The binder covers a largely helical surface of the target, a tail assembly chaperone. One target helix offers methionine, valines and small residues flanked by charges, while a neighbouring stretch adds glutamines and leucines. The design, a 90-residue minibinder, meets this surface with its first and third helices.

Target sequence: MREEVYELEDPVEVSGNKVSIVRLKRPDFDLICELGLPADCSSQQEQLKLLREYVIRLSGLPKETVGRFGVADSMELVSKVGSFFTRSDSATRKRP

Starting design: SMARIEFSPKQKKFARKFKRMLLRDPRPLLEEFMRRYAGGRPAEDIDPEELFNAMKQVKESGEPVSGNMNFLLLLIDLGYLAAQEEAAKQ

In silico complex, binder last:
């Protein structure tokens, strides 16, 4: 399973453990069935909470640790997670 | 109405980072935004501050958007807070 690697702009420390890198796995089908699709959320608040849950589950980091990330780092992580649910078939948009 | 964001030097640096992020992930949604709200200009060509403000204007307009576009506009709220944090570091 391939991982996306993100280096935190502002490393965090929880219980003496410094975290400076977040490794995000891609969600498998079982996790998507458990948590649901971000696009199906009825509000932005629900969508943000769901994306944070994906960050927690896909990184394997404790909720407490993820909750301490700065806003800029959280934005990057949420953006990466959200991109797992968008098709990148535009990557084949090229001239014959 | 809408207030444009006037960017300090650190916030301008953040706006460039914000655009690079969207060009990387989630690029297809940024391209859709450009088609719908920016006249179909190539996403690479828009000024980062102009992009940030254009996205904020769409979000504040209150128009209904798809769940995928709503996700893209959610990033503007986080980006605004992050830009404010960059300004506060001066």
């Amino acid at each position: 399973m391939r991982e996306e690697v993100y280096e935190l702009e502002d490393p965090v420390e929880v219980s003496g453990n410094k975290v400076s890198i977040v490794r995000l796995k891609r969600p498998d089908f079982d996790l998507i069935c458990e948590l649901g699709l971000p696009a199906d959320c009825s509000s932005q608040q629900e969508q943000l909470k769901l994306l944070r849950e994906y960050v927690i589950r896909l990184s394997g980091l404790p909720k407490e640790t993820v909750g301490r990330f700065g806003v800029a780092d959280s934005m990057e992580l949420v953006s990466k997670v959200g991109s797992f649910f968008t098709r990148s078939d535009s990557a084949t948009r090229k001239r014959p | 109405s809408m207030a444009r964001i006037e960017f300090s030097p650190k916030q301008k640096k953040f706006a460039r980072k914000f655009k690079r992020m969207l060009l990387r992930d989630p690029r297809p949604l940024l391209e859709e935004f450009m088609r719908r709200y920016a006249g179909g200009r190539p996403a690479e060509d828009i000024d980062p501050e102009e992009l940030f403000n254009a996205m904020k204007q769409v979000k504040e307009s209150g128009e209904p958007v798809s769940g995928n576009m709503n996700f893209l506009l959610l990033l503007i709220d986080l980006g605004y807070l992050a830009a404010q944090e960059e300004a506060a570091k001066q």

All structures and binding changes described here are computational predictions, not experimental observations.

## Round 1: P26L

P26L is predicted to improve affinity for the target greatly. In binder helix 1, proline rests against target S83, whereas leucine lies against target S79 and G82. Next door, binder D25 trades its backbone hydrogen bond to target S79 for a side-chain one. Leucine may fit the space over these small residues better, and removing proline may let the helix settle. The substitution is carried forward.

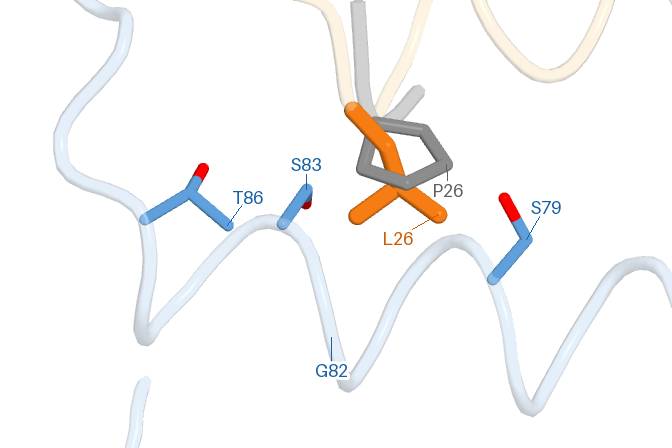
P26L, with the old side chain in gray, the new one in orange, and target S79, G82, S83 and T86 in blue. Here and below, any dashes link polar atoms that lie close in one sampled model; only those that persist from model to model count as bonds in the text.

## Round 2: L26Q

L26Q is expected to leave the complex about as stable as with the best design so far. Glutamine replaces leucine's packing with hydrogen bonds to target T86 and the backbone of target S79. These polar contacts plausibly repay what is lost, and leucine stays.

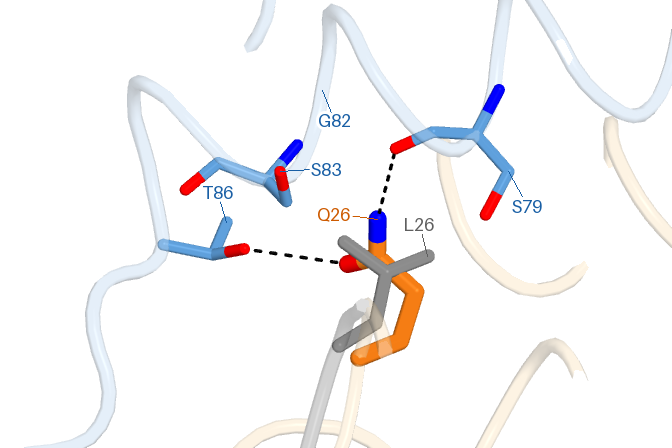
L26Q beside target S79, G82, S83 and T86.

## Round 3: N68E

The N68E variant is predicted to bind about as well. Asparagine and glutamate alike only graze target A39 from binder helix 3, so the added charge has no evident partner. N68 is retained.

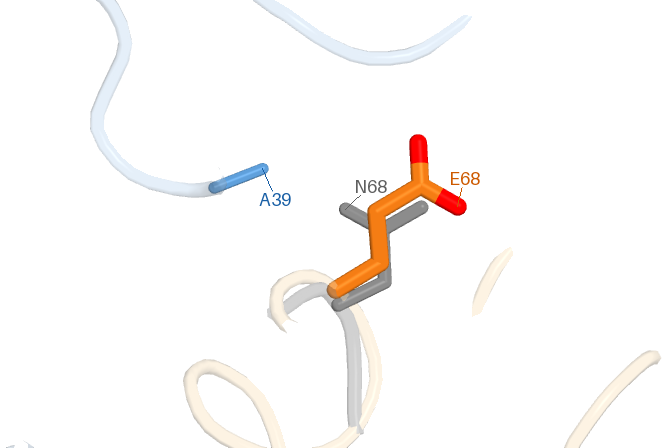
N68E near target A39.

## Round 4: F14E

With F14E, computed affinity stays roughly as it is. Phenylalanine in binder helix 1 leans on target M75, while glutamate makes no lasting contact. The ring may be dispensable because binder F18, M21 and L78 also cover that methionine. The design keeps F14.

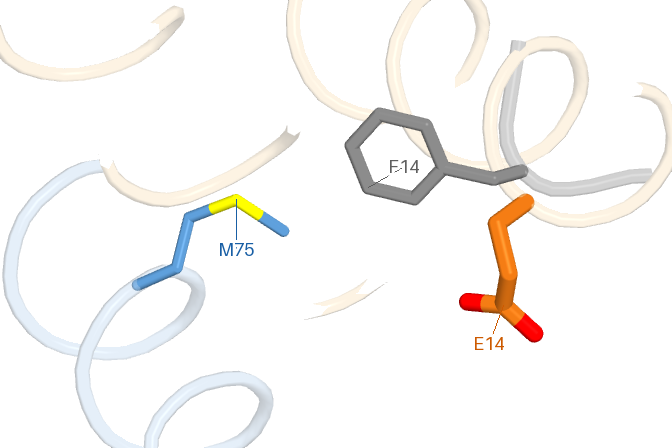
F14E with target M75.

## Round 5: E31D

E31D is expected to leave the strength of the complex essentially unchanged. This helix 1 position keeps its negative charge, and neither side chain engages the target consistently. A new contact between binder P28 and target R87 brings no clear benefit, so E31 remains.

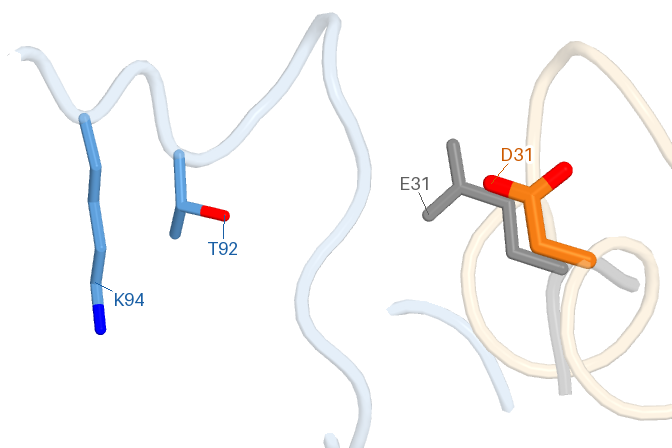
E31D with target T92 and K94.

## Round 6: K59Y

The K59Y variant is predicted to bind far worse. Lysine reaches from binder helix 2 to hydrogen-bond with target Q44, which tyrosine only brushes. Binder N70 also loses its backbone hydrogen bond to that glutamine. The stiff ring may disturb the polar network around target Q44, and the substitution is dropped.

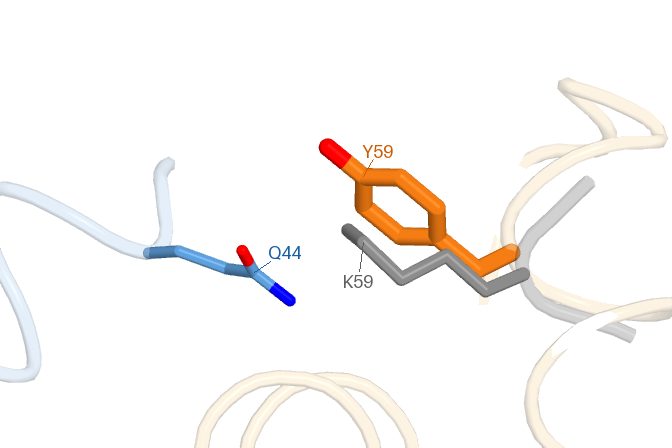
K59Y near target Q44.

## Round 7: M21N

M21N sharply weakens modelled affinity. Methionine in binder helix 1 spans target M75, E76 and S79, while the shorter asparagine offers only a hydrogen bond to E76. Binder D25 also loses its hydrogen bond to target S79 and its packing against S79 and K80. A polar contact apparently cannot replace this broad coverage, so M21 stays.

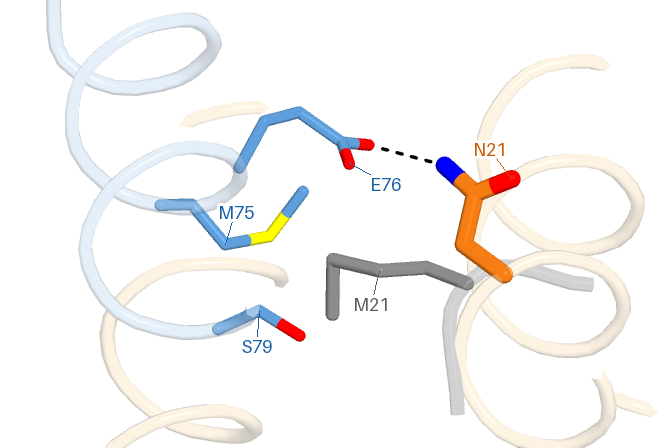
M21N beside target M75, E76 and S79.

## Round 8: L26M

L26M is expected to weaken the complex. Methionine still touches target G82, but shifts from S79 to S83, and binder L78 loses contact with target V71. Hydrophobicity alone seems insufficient here, since where the side chain lands may matter more. Leucine is kept.

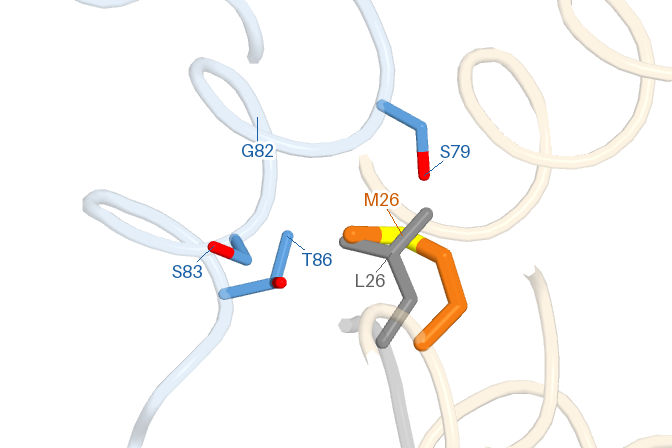
L26M with target S79, G82, S83 and T86.

## Round 9: L78Y

The L78Y variant is predicted to bind much more weakly. Leucine in binder helix 3 sits against target V71 and M75, and tyrosine keeps these while adding target L48 and S74. The contacts alone do not explain the loss, though crowding or a buried hydroxyl could contribute. L78 remains.

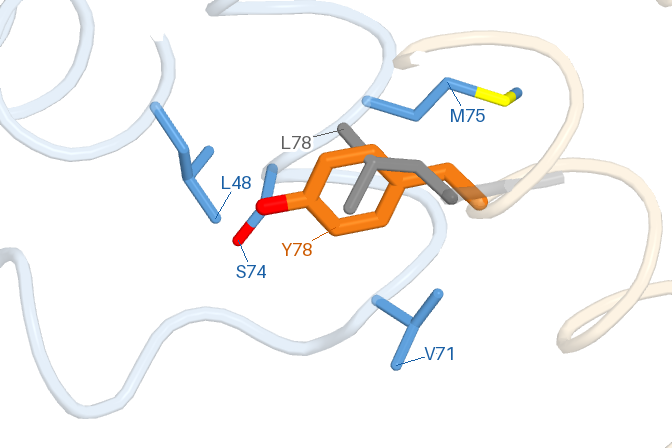
L78Y among target L48, V71, S74 and M75.

## Round 10: I76G

I76G greatly improves predicted affinity. Neither residue at this helix 3 position has a persistent contact with the target. Elsewhere, binder L75 gains packing against target S79, and binder K59 loses its hydrogen bond to target Q44, suggesting that this bond is not essential.

Glycine usually destabilizes helices, and these contacts do not readily account for the gain. Removing bulk might let the binder's helices reposition. G76 joins L26 in the best design so far.

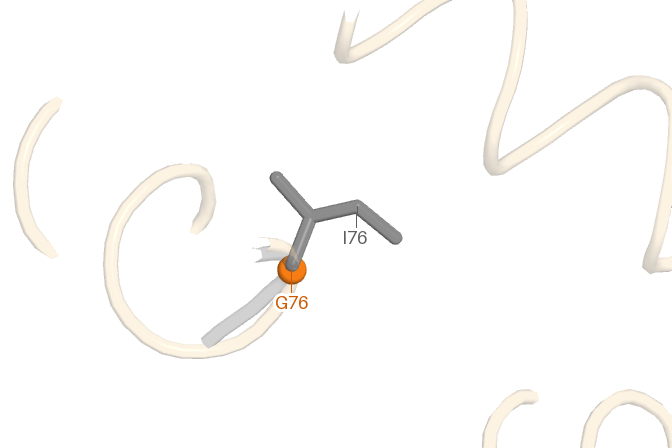
I76G, with no target residue close enough to be drawn.

## Round 11: F14Y

F14Y is expected to make little difference to the complex. Tyrosine preserves the contact with target M75 and also reaches target A72. Together with the glutamate result, this suggests a tolerant position in helix 1. F14 is retained.

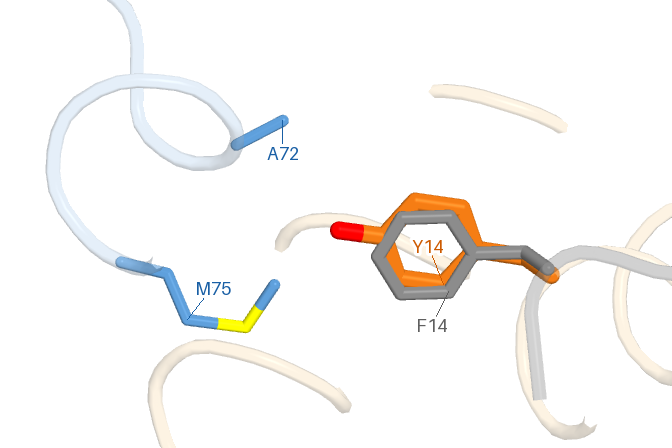
F14Y beside target A72 and M75.

## Round 12: L26N

The L26N variant is predicted to bind about as well as the best design so far. Asparagine gives up packing against target S79 and G82, but hydrogen-bonds to the backbone and side chain of S79. Binder K59 also regains its bond to target Q44. As with glutamine, neutral polar contacts seem a fair exchange, and leucine stays.

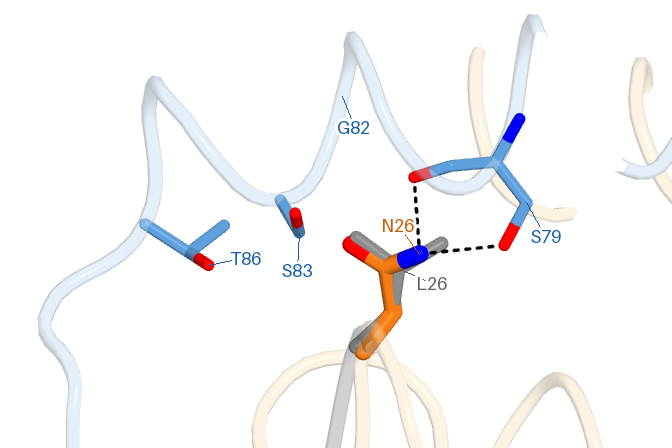
L26N near target S79, G82, S83 and T86.

## Round 13: G67Y

G67Y weakens computed affinity. Glycine in binder helix 3 hydrogen-bonds to target Q47 through its backbone. Tyrosine instead lies against target P38, A39 and Q47, and the backbone bond from binder F71 to target Q47 disappears too. Binder L26 also slips from target G82 to S83. Having no side chain probably lets the backbone approach closely, and G67 is kept.

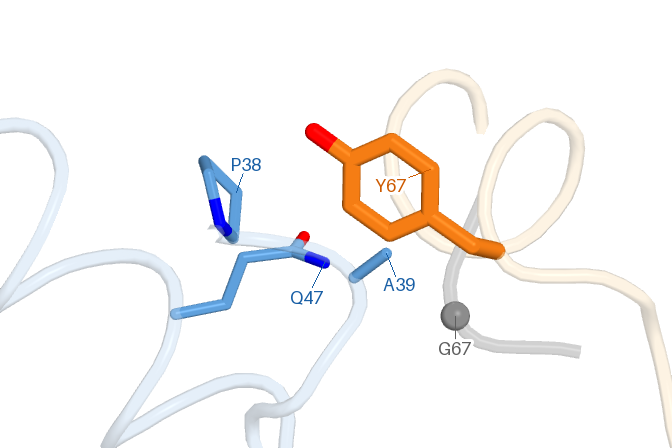
G67Y with target P38, A39 and Q47.

## Round 14: L26K

L26K is expected to weaken the complex severely. Lysine loses leucine's contact with target G82, although it still lies against S79 and hydrogen-bonds to S79 and S83. Meanwhile, binder D25 loses its hydrogen bond to target S79 and its packing against S79 and K80, as happens with M21N. That disruption, perhaps along with a positive charge near target K80, may outweigh the new bonds. The substitution is discarded.

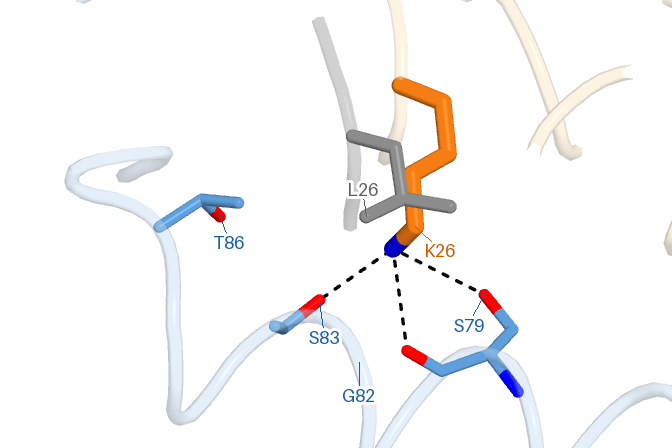
L26K beside target S79, G82, S83 and T86.

## Round 15: L75E

The L75E variant is modelled to bind about equally well. Leucine in binder helix 3 touches target V78 and S79. Glutamate loses the valine but stays against the serine and hydrogen-bonds to its backbone, which may compensate. L75 remains.

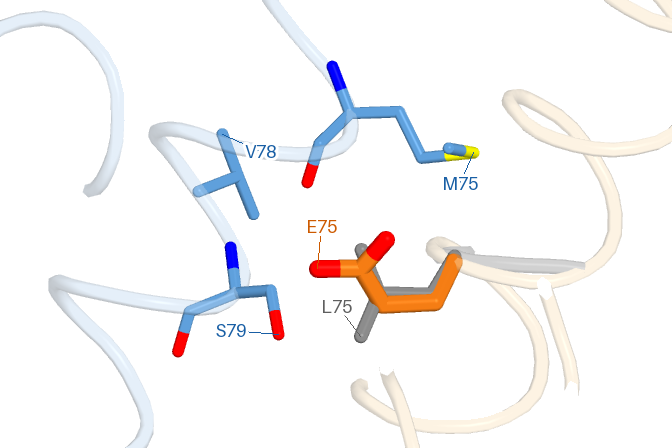
L75E near target M75, V78 and S79.

## Round 16: L26Q

L26Q, now tested alongside G76, leaves predicted affinity about where it is. Glutamine again exchanges packing against target S79 and G82 for hydrogen bonds to T86 and the S79 backbone. The trade appears even in both backgrounds, and leucine is retained.

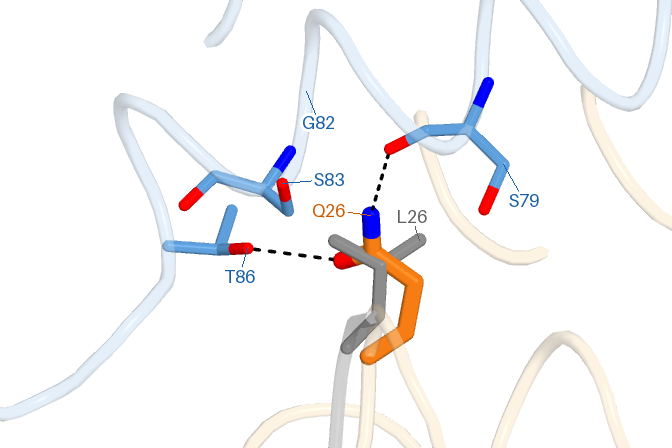
L26Q with target S79, G82, S83 and T86.

## What this target wants from a binder

The best design overall carries P26L and I76G. It is predicted to bind far better than the starting design, and its interface is modelled with confidence.

Final design: SMARIEFSPKQKKFARKFKRMLLRDLRPLLEEFMRRYAGGRPAEDIDPEELFNAMKQVKESGEPVSGNMNFLLLLGDLGYLAAQEEAAKQ

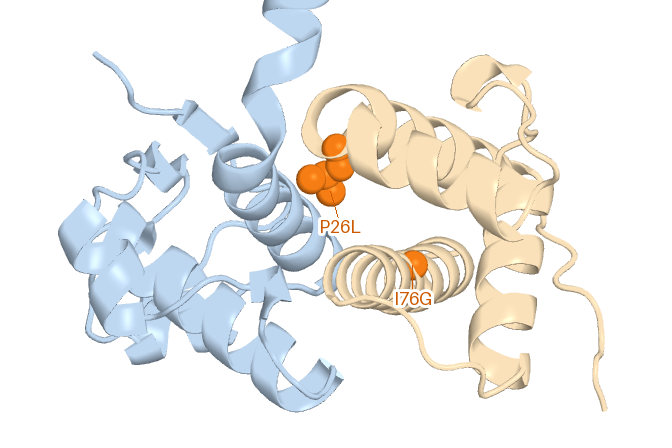
The final complex, with the target in pale blue, the binder in pale orange, and the substituted positions L26 and G76 as orange spheres.

On binder helix 1, the predictions favor a long, flexible, nonpolar M21 across target M75, E76 and S79, and a residue at position 26 that engages target S79 without displacing binder D25. Leucine serves there, with glutamine and asparagine about equal, while proline, methionine and lysine fare worse. Binder R24 and D25 form salt bridges with target E76 and K80 respectively, though neither is tested by substitution.

On helix 3, they favor glycine at 67, whose backbone bonds to target Q47, leucine at 78 against target V71 and M75, and glycine over isoleucine at 76, for reasons that remain unclear. Binder N70, F71 and L74, also untested, supply hydrogen bonds and nonpolar packing around target Q44, Q47, L48 and L51. On helix 2, lysine is preferred to tyrosine at 59.

Binder positions 14, 31, 68 and 75 tolerate the substitutions tried, without predicted gain. The predictions argue against asparagine at 21 and against tyrosine at 59, 67 or 78, even where the larger ring touches more of the target.